# Shaping a nanobody against the AKT-2 PH domain

The target was the PH domain of the Caenorhabditis elegans serine/threonine-protein kinase AKT-2: DIVIESWLHKKGEHIRNWRPRYFILFRDGTLLGFRSKPKEDQPLPEPLNNFMIRDAATVCLDKPRPNMFIVRCLQWTTVIERTFYADSADFRQMWIEAIQAVSS

The starting binder was a nanobody (VHH): QVQLVESGGGLAQAGGSLRLSCAASGRTFNLKTIAWFRQPPGKEREFVAAGSTSDGSTYYADSVKGRFTISRDNAKNTVYLQMNSLKPEDTAVYYCAAALTGITESDGSYLYWGQGTQVTVSS

Computed backbone of the complex, before any changes:
Amino acid sequence: DIVIESWLHKKGEHIRNWRPRYFILFRDGTLLGFRSKPKEDQPLPEPLNNFMIRDAATVCLDKPRPNMFIVRCLQWTTVIERTFYADSADFRQMWIEAIQAVSS
Amino acid sequence: QVQLVESGGGLAQAGGSLRLSCAASGRTFNLKTIAWFRQPPGKEREFVAAGSTSDGSTYYADSVKGRFTISRDNAKNTVYLQMNSLKPEDTAVYYCAAALTGITESDGSYLYWGQGTQVTVSS
Repeated sequence: DIVIESWLHKKGEHIRNWRPRYFILFRDGTLLGFRSKPKEDQPLPEPLNNFMIRDAATVCLDKPRPNMFIVRCLQWTTVIERTFYADSADFRQMWIEAIQAVSS
Repeated sequence: QVQLVESGGGLAQAGGSLRLSCAASGRTFNLKTIAWFRQPPGKEREFVAAGSTSDGSTYYADSVKGRFTISRDNAKNTVYLQMNSLKPEDTAVYYCAAALTGITESDGSYLYWGQGTQVTVSS
């Protein structure tokens, strides 16, 4: 069950630049990122990003980029932060609501 | 944030008709699908009908195809379910639901749900 999908920019984990990725969030909390939008009539390619959204909190920011949001997940005893920005404030809010829905 | 409110439920006789309404408010611009689900007494919630907000396409469960029609009034942000030729088996709580993705029968893809409206069809 796909809950939301769209382009986002994700801050890289090691080289902390912004990278465009097509993200798909599933009801089970799986968040997959791809270099390009997967074709509807084909199996999903290998994702570049494969995250589990669980016990997530979100924080909205508008600096240094507009429409940023941070997703904080507890992984074992460590909080993992992943930072994104969306194309608009509406898309940011949609992602936050979808993330909250799958985390509860 | 999106809020959905159903109305138009009530009592009907077999063979009769009812029209349900689902009024949407809030950030409705990004909704791609609005659907109706129903939960019969003592049974699991099941898909009834859905409509795409982008191209107007519709999809119906086999059990209601030809009897129920989904439609939309964009000026009022309202989706309707016209239910004709009602049967006692149509007795259920009817829910409006909305998704950010395309039409699916799976209720797991729907993020926003109304509180439901009761429909009772007597023989």

The site combined a helical face, from target Ala89 to Ala101, with the N-terminal segment from Asp1 to Ile4 and a loop residue, Arg27. The nanobody's CDR1 loop lay against the helix, while CDR3 reached all three parts. Numbering is sequential along each chain and follows no antibody scheme. Both chains had an Arg27.

All structures and effects on binding described here were computed, and none was checked by experiment. Each design was made from the best one so far, called the working design, and compared with it.

## The nonpolar patch and its edges

The first design changed binder Asn30 to Arg in CDR1 and Leu100 to Tyr in CDR3. Both original residues rested against target Met94, and the leucine also met Ile4. Predicted binding was much stronger. Arg30 reached target Phe91 as well as Met94, while Tyr100 kept the leucine's partners. The larger side chains probably covered more nonpolar surface, although their separate contributions were unresolved. Both mutations entered the working design.

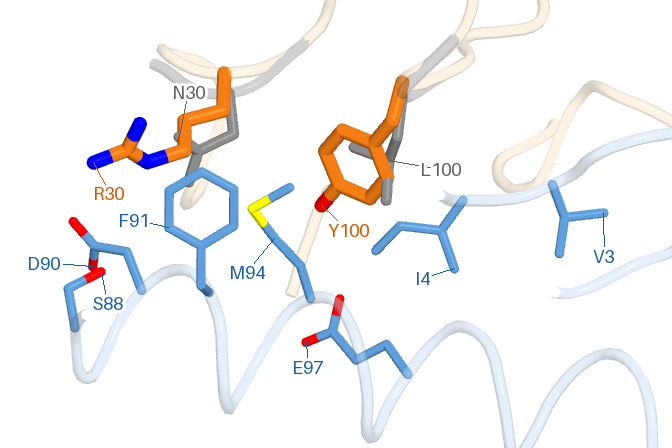
Binder Leu100 to Tyr and Asn30 to Arg are shown with old side chains in gray, new ones in orange and target residues, including Ile4, Phe91 and Met94, in blue. Here and below, any dashes link polar atoms that lie close in one sampled model; the text goes by what most predictions agree on, which may be fewer bonds.

Next came binder Arg27 to His in CDR1 and Thr101 to Arg in CDR3. The original arginine lay against target Gln93, and the threonine against Ile2. The pair was predicted to be very harmful. No reliable binding arrangement emerged, so contacts could not show which mutation was responsible.

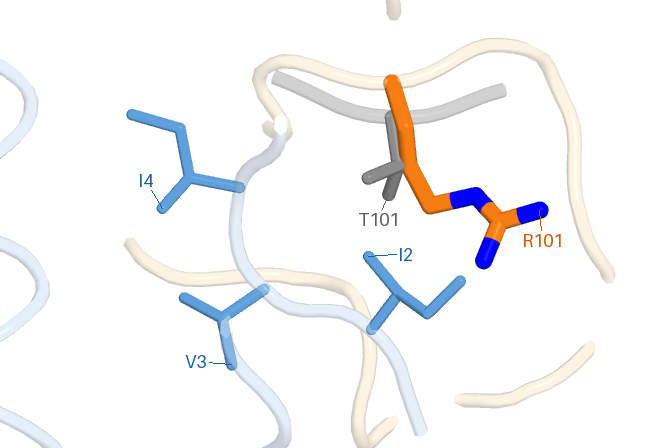
Binder Thr101 to Arg is shown beside target Ile2, Val3 and Ile4.

Binder Phe29 to Ser removed a CDR1 ring that only grazed target Asp90. The mutation was predicted to be harmless, but brought no gain and was not kept. Ser29 had no lasting contact with the target, suggesting that the ring had contributed little.

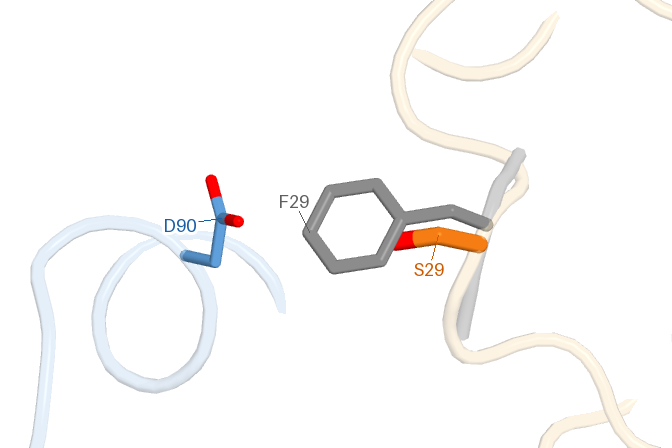
Binder Phe29 to Ser is shown near target Asp90.

Binder Thr101 to Val exchanged a hydroxyl for a methyl group in a residue touching target Ile2. Predicted binding was essentially unchanged. Valine made the same contact, so a small branched shape seemed to matter more than polarity. The working design retained threonine.

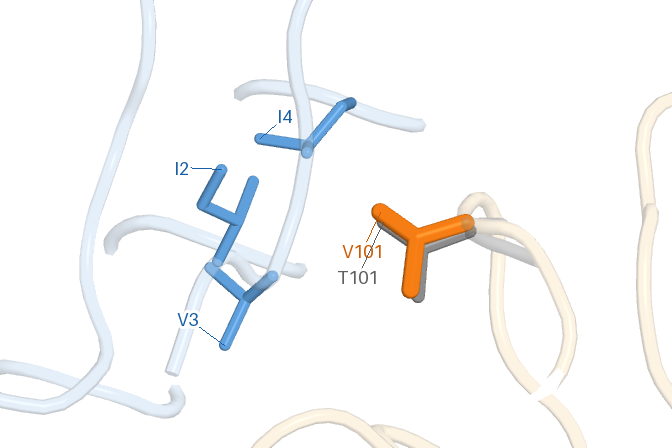
Binder Thr101 to Val appears alongside target Ile2, Val3 and Ile4.

## CDR3 along target Asp1 and Arg27

Another design combined binder Phe29 to Asn with Gly108 to Thr. The phenylalanine brushed target Asp90, and the glycine's backbone formed a hydrogen bond with target Arg27. This design came out far behind in the prediction. Asn29 still hardly met Asp90. Thr108 hydrogen-bonded to target Asp1 and leaned on target Arg27, but the backbone bonds to that arginine from binder positions 108 and 110 were gone. A branched residue may have distorted a turn suited to glycine, though the mutation at 29 could have contributed.

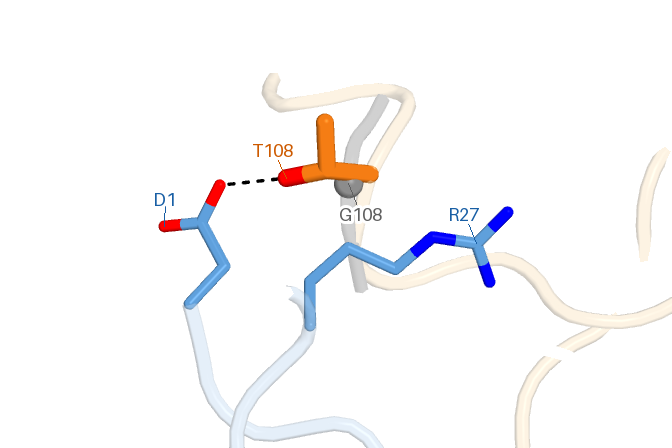
Binder Gly108 to Thr is shown with target Asp1 and Arg27.

Binder Arg30 to Val was then paired with Tyr110 to Val. The arginine covered target Phe91 and Met94, while the tyrosine's backbone bonded to target Arg27. Together the mutations were predicted to impair binding severely. The nanobody could not be placed with confidence, leaving lost reach in CDR1 and an altered CDR3 shape as conjectures.

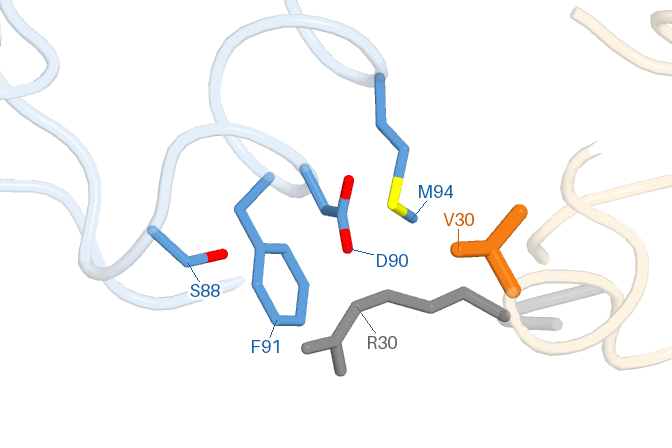
Binder Arg30 to Val is shown near target Asp90, Phe91 and Met94.

Binder Ser109 to Arg and Tyr112 to Gln replaced two hydrogen-bonding residues, the first linked to the backbone of target Ile2 and the second to Glu97. Predicted binding was much weaker, and the model gave no dependable contacts. Arginine may have been too bulky beside the target backbone, but its effect could not be separated from the loss of the ring at 112.

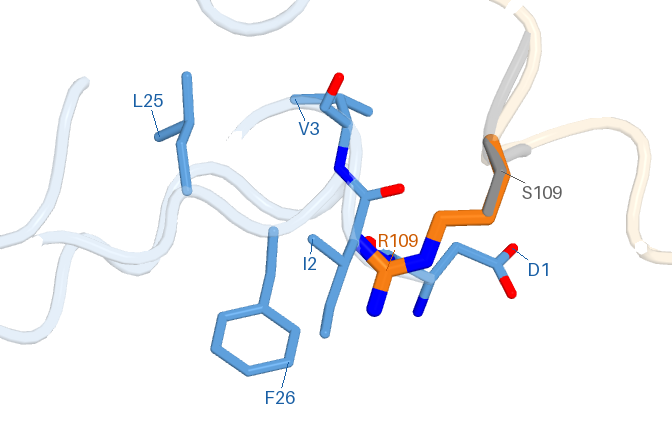
Binder Ser109 to Arg, overlaid on the earlier design's pose, is shown near target Asp1, Ile2 and Val3.

## The acidic helix residues and the binder behind them

Binder Tyr112 to Phe removed only the hydroxyl from the residue that hydrogen-bonded to target Glu97. The mutation was predicted to be advantageous and joined the working design. Phe112 lay against Glu97, while binder Tyr100 gave up its contact with target Ile4 and formed its own hydrogen bond to Glu97. The glutamate thus changed partners, perhaps to one with better geometry. Removing a polar group did not have to leave a charge unsatisfied when a neighbor could take over.

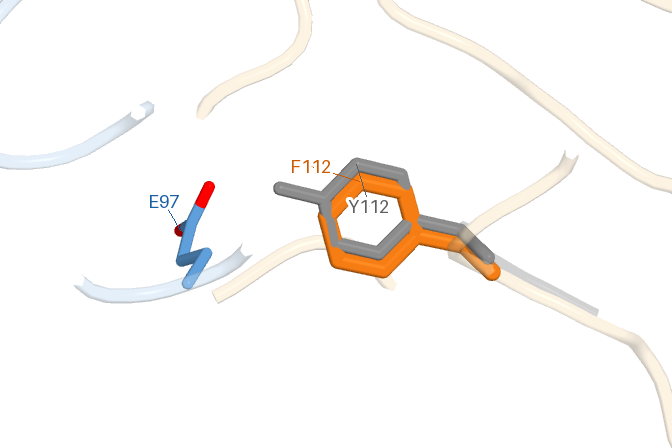
Binder Tyr112 to Phe is shown against target Glu97.

The next design changed binder Arg30 to Asn and Phe112 to Tyr. In the working design, Arg30 formed a salt bridge with target Asp90 besides covering Phe91 and Met94, and Phe112 touched Glu97. The pair was predicted to be highly damaging. Asn30 reached only Met94, and Tyr112 reclaimed the Glu97 hydrogen bond from Tyr100, which returned to target Ile4. The loss exceeded the earlier gain at 112, suggesting that arginine's length and charge also mattered.

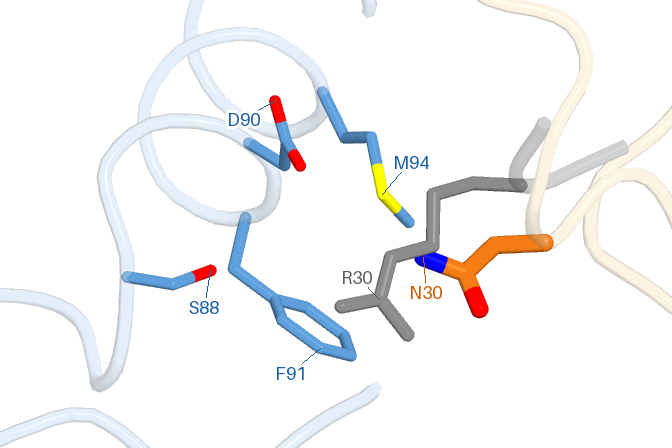
Binder Arg30 to Asn appears with target Asp90, Phe91 and Met94.

Binder Ile34 to Met in CDR1 and Thr104 to Ser in CDR3 altered residues with no persistent target contact. The mutations were predicted to be tolerated, without benefit, and were not kept. Neither new residue engaged the target. Binder Ser109 lost its hydrogen bond to target Ile2, suggesting that this bond was dispensable.

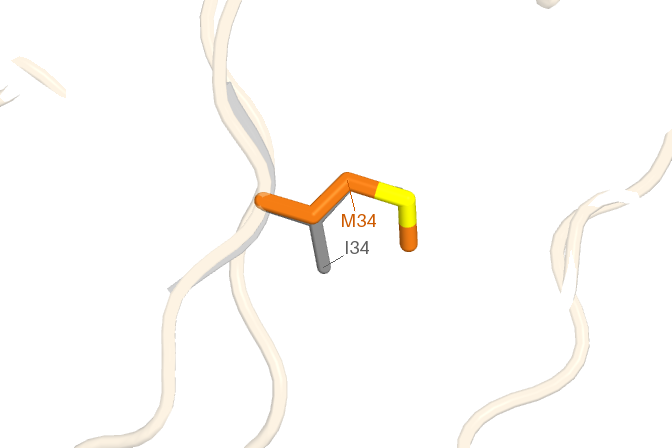
Binder Ile34 to Met is shown with no target residue close enough to draw.

Binder Arg30 to Lys, made together with Phe112 to Tyr, revisited the arginine on target Asp90, Phe91 and Met94 and the ring on Glu97. The design came out behind in the prediction. Lys30 kept both nonpolar contacts but lacked the salt bridge. The Glu97 hydrogen bond again passed from Tyr100 to Tyr112, and Tyr100 regained target Ile4. Binder Arg27 gained packing against target Asp90, while Thr101 lost contact with target Val3. Lysine fared better than asparagine had in the same background, consistent with a preference for a long, positive side chain. Tyr112 might have explained much of the remaining deficit.

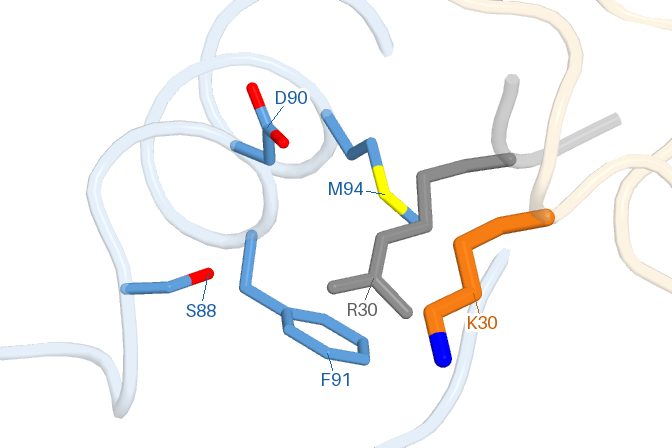
Binder Arg30 to Lys is shown beside target Asp90, Phe91 and Met94.

Binder Arg27 to Tyr replaced a residue that also formed a salt bridge with target Asp90 and lay along Gln93. This single mutation was predicted to impair binding greatly. Tyrosine touched both target residues but could not form an ion pair, which suggested that contact alone was no substitute for positive charge.

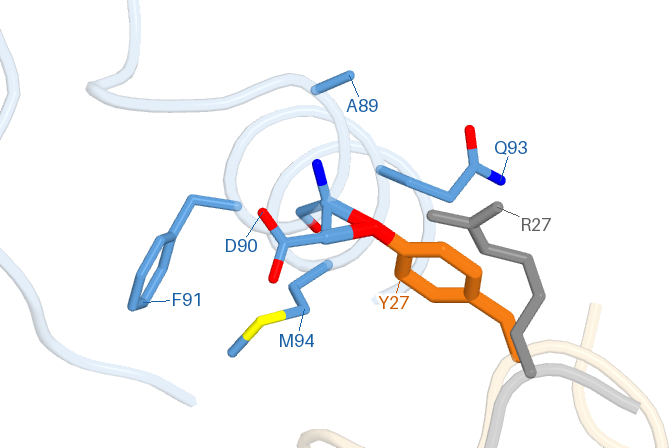
Binder Arg27 to Tyr is shown near target Asp90 and Gln93.

## The two loops across the site

Binder Gly108 to Ser and Tyr110 to Asn changed both residues whose backbones bonded to target Arg27. Predicted binding was far weaker. No trustworthy complex was obtained, so the contacts offered no explanation, although side chains can affect backbone bonds by reshaping a loop.

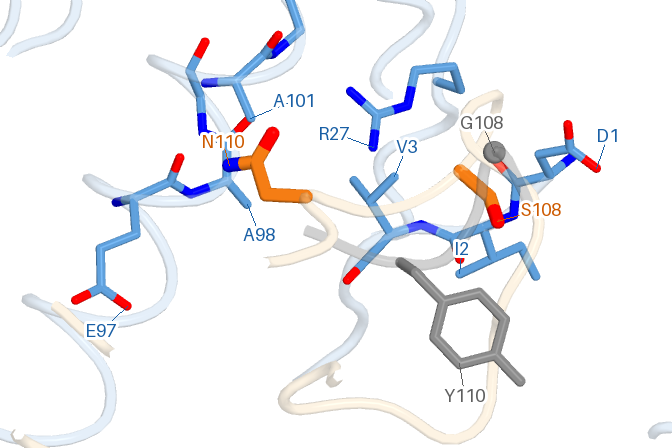
Binder Gly108 to Ser and Tyr110 to Asn, overlaid on the earlier design's pose, are shown with target residues including Asp1, Val3 and Arg27.

Binder Ile34 to Met was next made alone, at a position lacking any stable target contact. The design came out level in the prediction and was not adopted. Methionine likewise stayed clear of the target, which probably explained the tolerance.

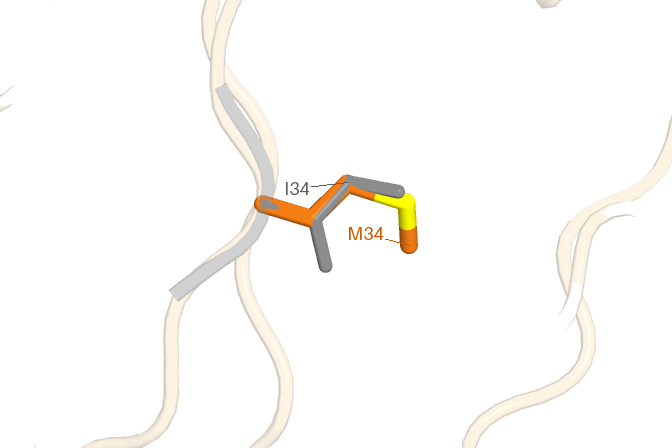
Binder Ile34 to Met appears without any nearby target residue.

Binder Arg30 to Thr accompanied Tyr100 to Ile. The arginine engaged target Asp90, Phe91 and Met94, while the tyrosine touched Met94 and hydrogen-bonded to Glu97. The combination was predicted to be very harmful, and the nanobody's placement was uncertain. Plausibly, two shorter, branched side chains could neither cover the helix as fully nor serve its acidic residues.

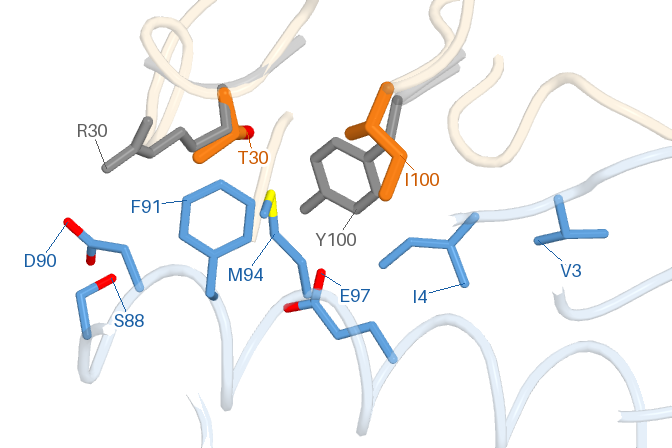
Binder Tyr100 to Ile and Arg30 to Thr are shown near target Asp90, Phe91, Met94 and Glu97.

Binder Gly108 to Ser, on its own, added a small side chain where the backbone bonded to target Arg27. Predicted binding was weaker. Ser108 kept that bond, rested against the arginine and added a hydrogen bond to target Asp1, so the contacts did not explain the loss. Glycine may have allowed a backbone conformation that was costly for both serine and threonine. The larger loss when Tyr110 to Asn was included suggested that the tyrosine mattered too.

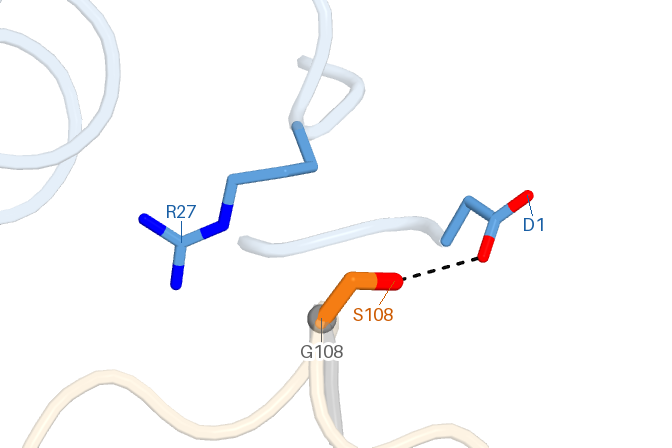
Binder Gly108 to Ser is shown beside target Asp1 and Arg27.

## The interface as a whole

The best design carried Asn30 to Arg, Leu100 to Tyr and Tyr112 to Phe: QVQLVESGGGLAQAGGSLRLSCAASGRTFRLKTIAWFRQPPGKEREFVAAGSTSDGSTYYADSVKGRFTISRDNAKNTVYLQMNSLKPEDTAVYYCAAAYTGITESDGSYLFWGQGTQVTVSS

Its predicted binding was much stronger than that of the starting nanobody, and its interface was modeled with moderate confidence.

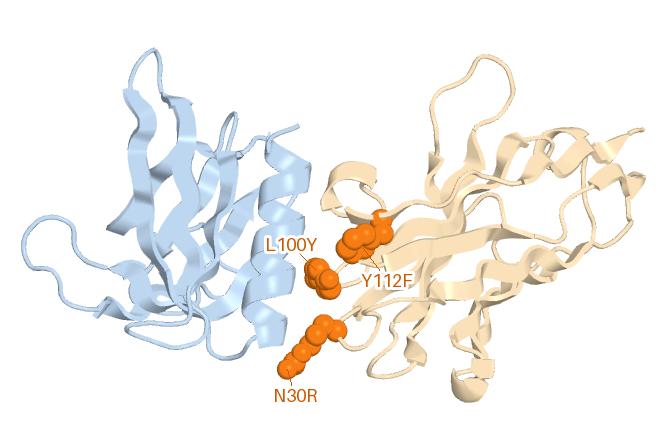
The whole final complex is shown with the target in pale blue, the binder in pale orange and the side chains that differ from the start as orange spheres.

Against the helix, the predictions favored long, positive side chains at binder positions 27 and 30. Both arginines paired with target Asp90, and Arg30 also covered Phe91 and Met94. They favored tyrosine at binder position 100, touching target Met94 and hydrogen-bonding to Glu97, with phenylalanine in preference to tyrosine at 112.

Along the target's N-terminal segment, a small branched residue, threonine or valine, suited binder position 101. Binder Gly108 and Tyr110 were favored where the CDR3 backbone met target Arg27. Binder Ser106 bonded to target Asp1, and Leu111 touched target Val3 and Ala98, but neither was varied. Binder positions 29, 34 and 104 each accepted a substitution without gain.

The predictions argued against replacing binder Arg27 with a neutral ring or adding a side chain at 108, even one that made extra contacts. Short residues at 30, isoleucine at 100, arginine at 101 or 109, and loss of the rings at 110 or 112 also appeared in disfavored designs, although always alongside a second mutation.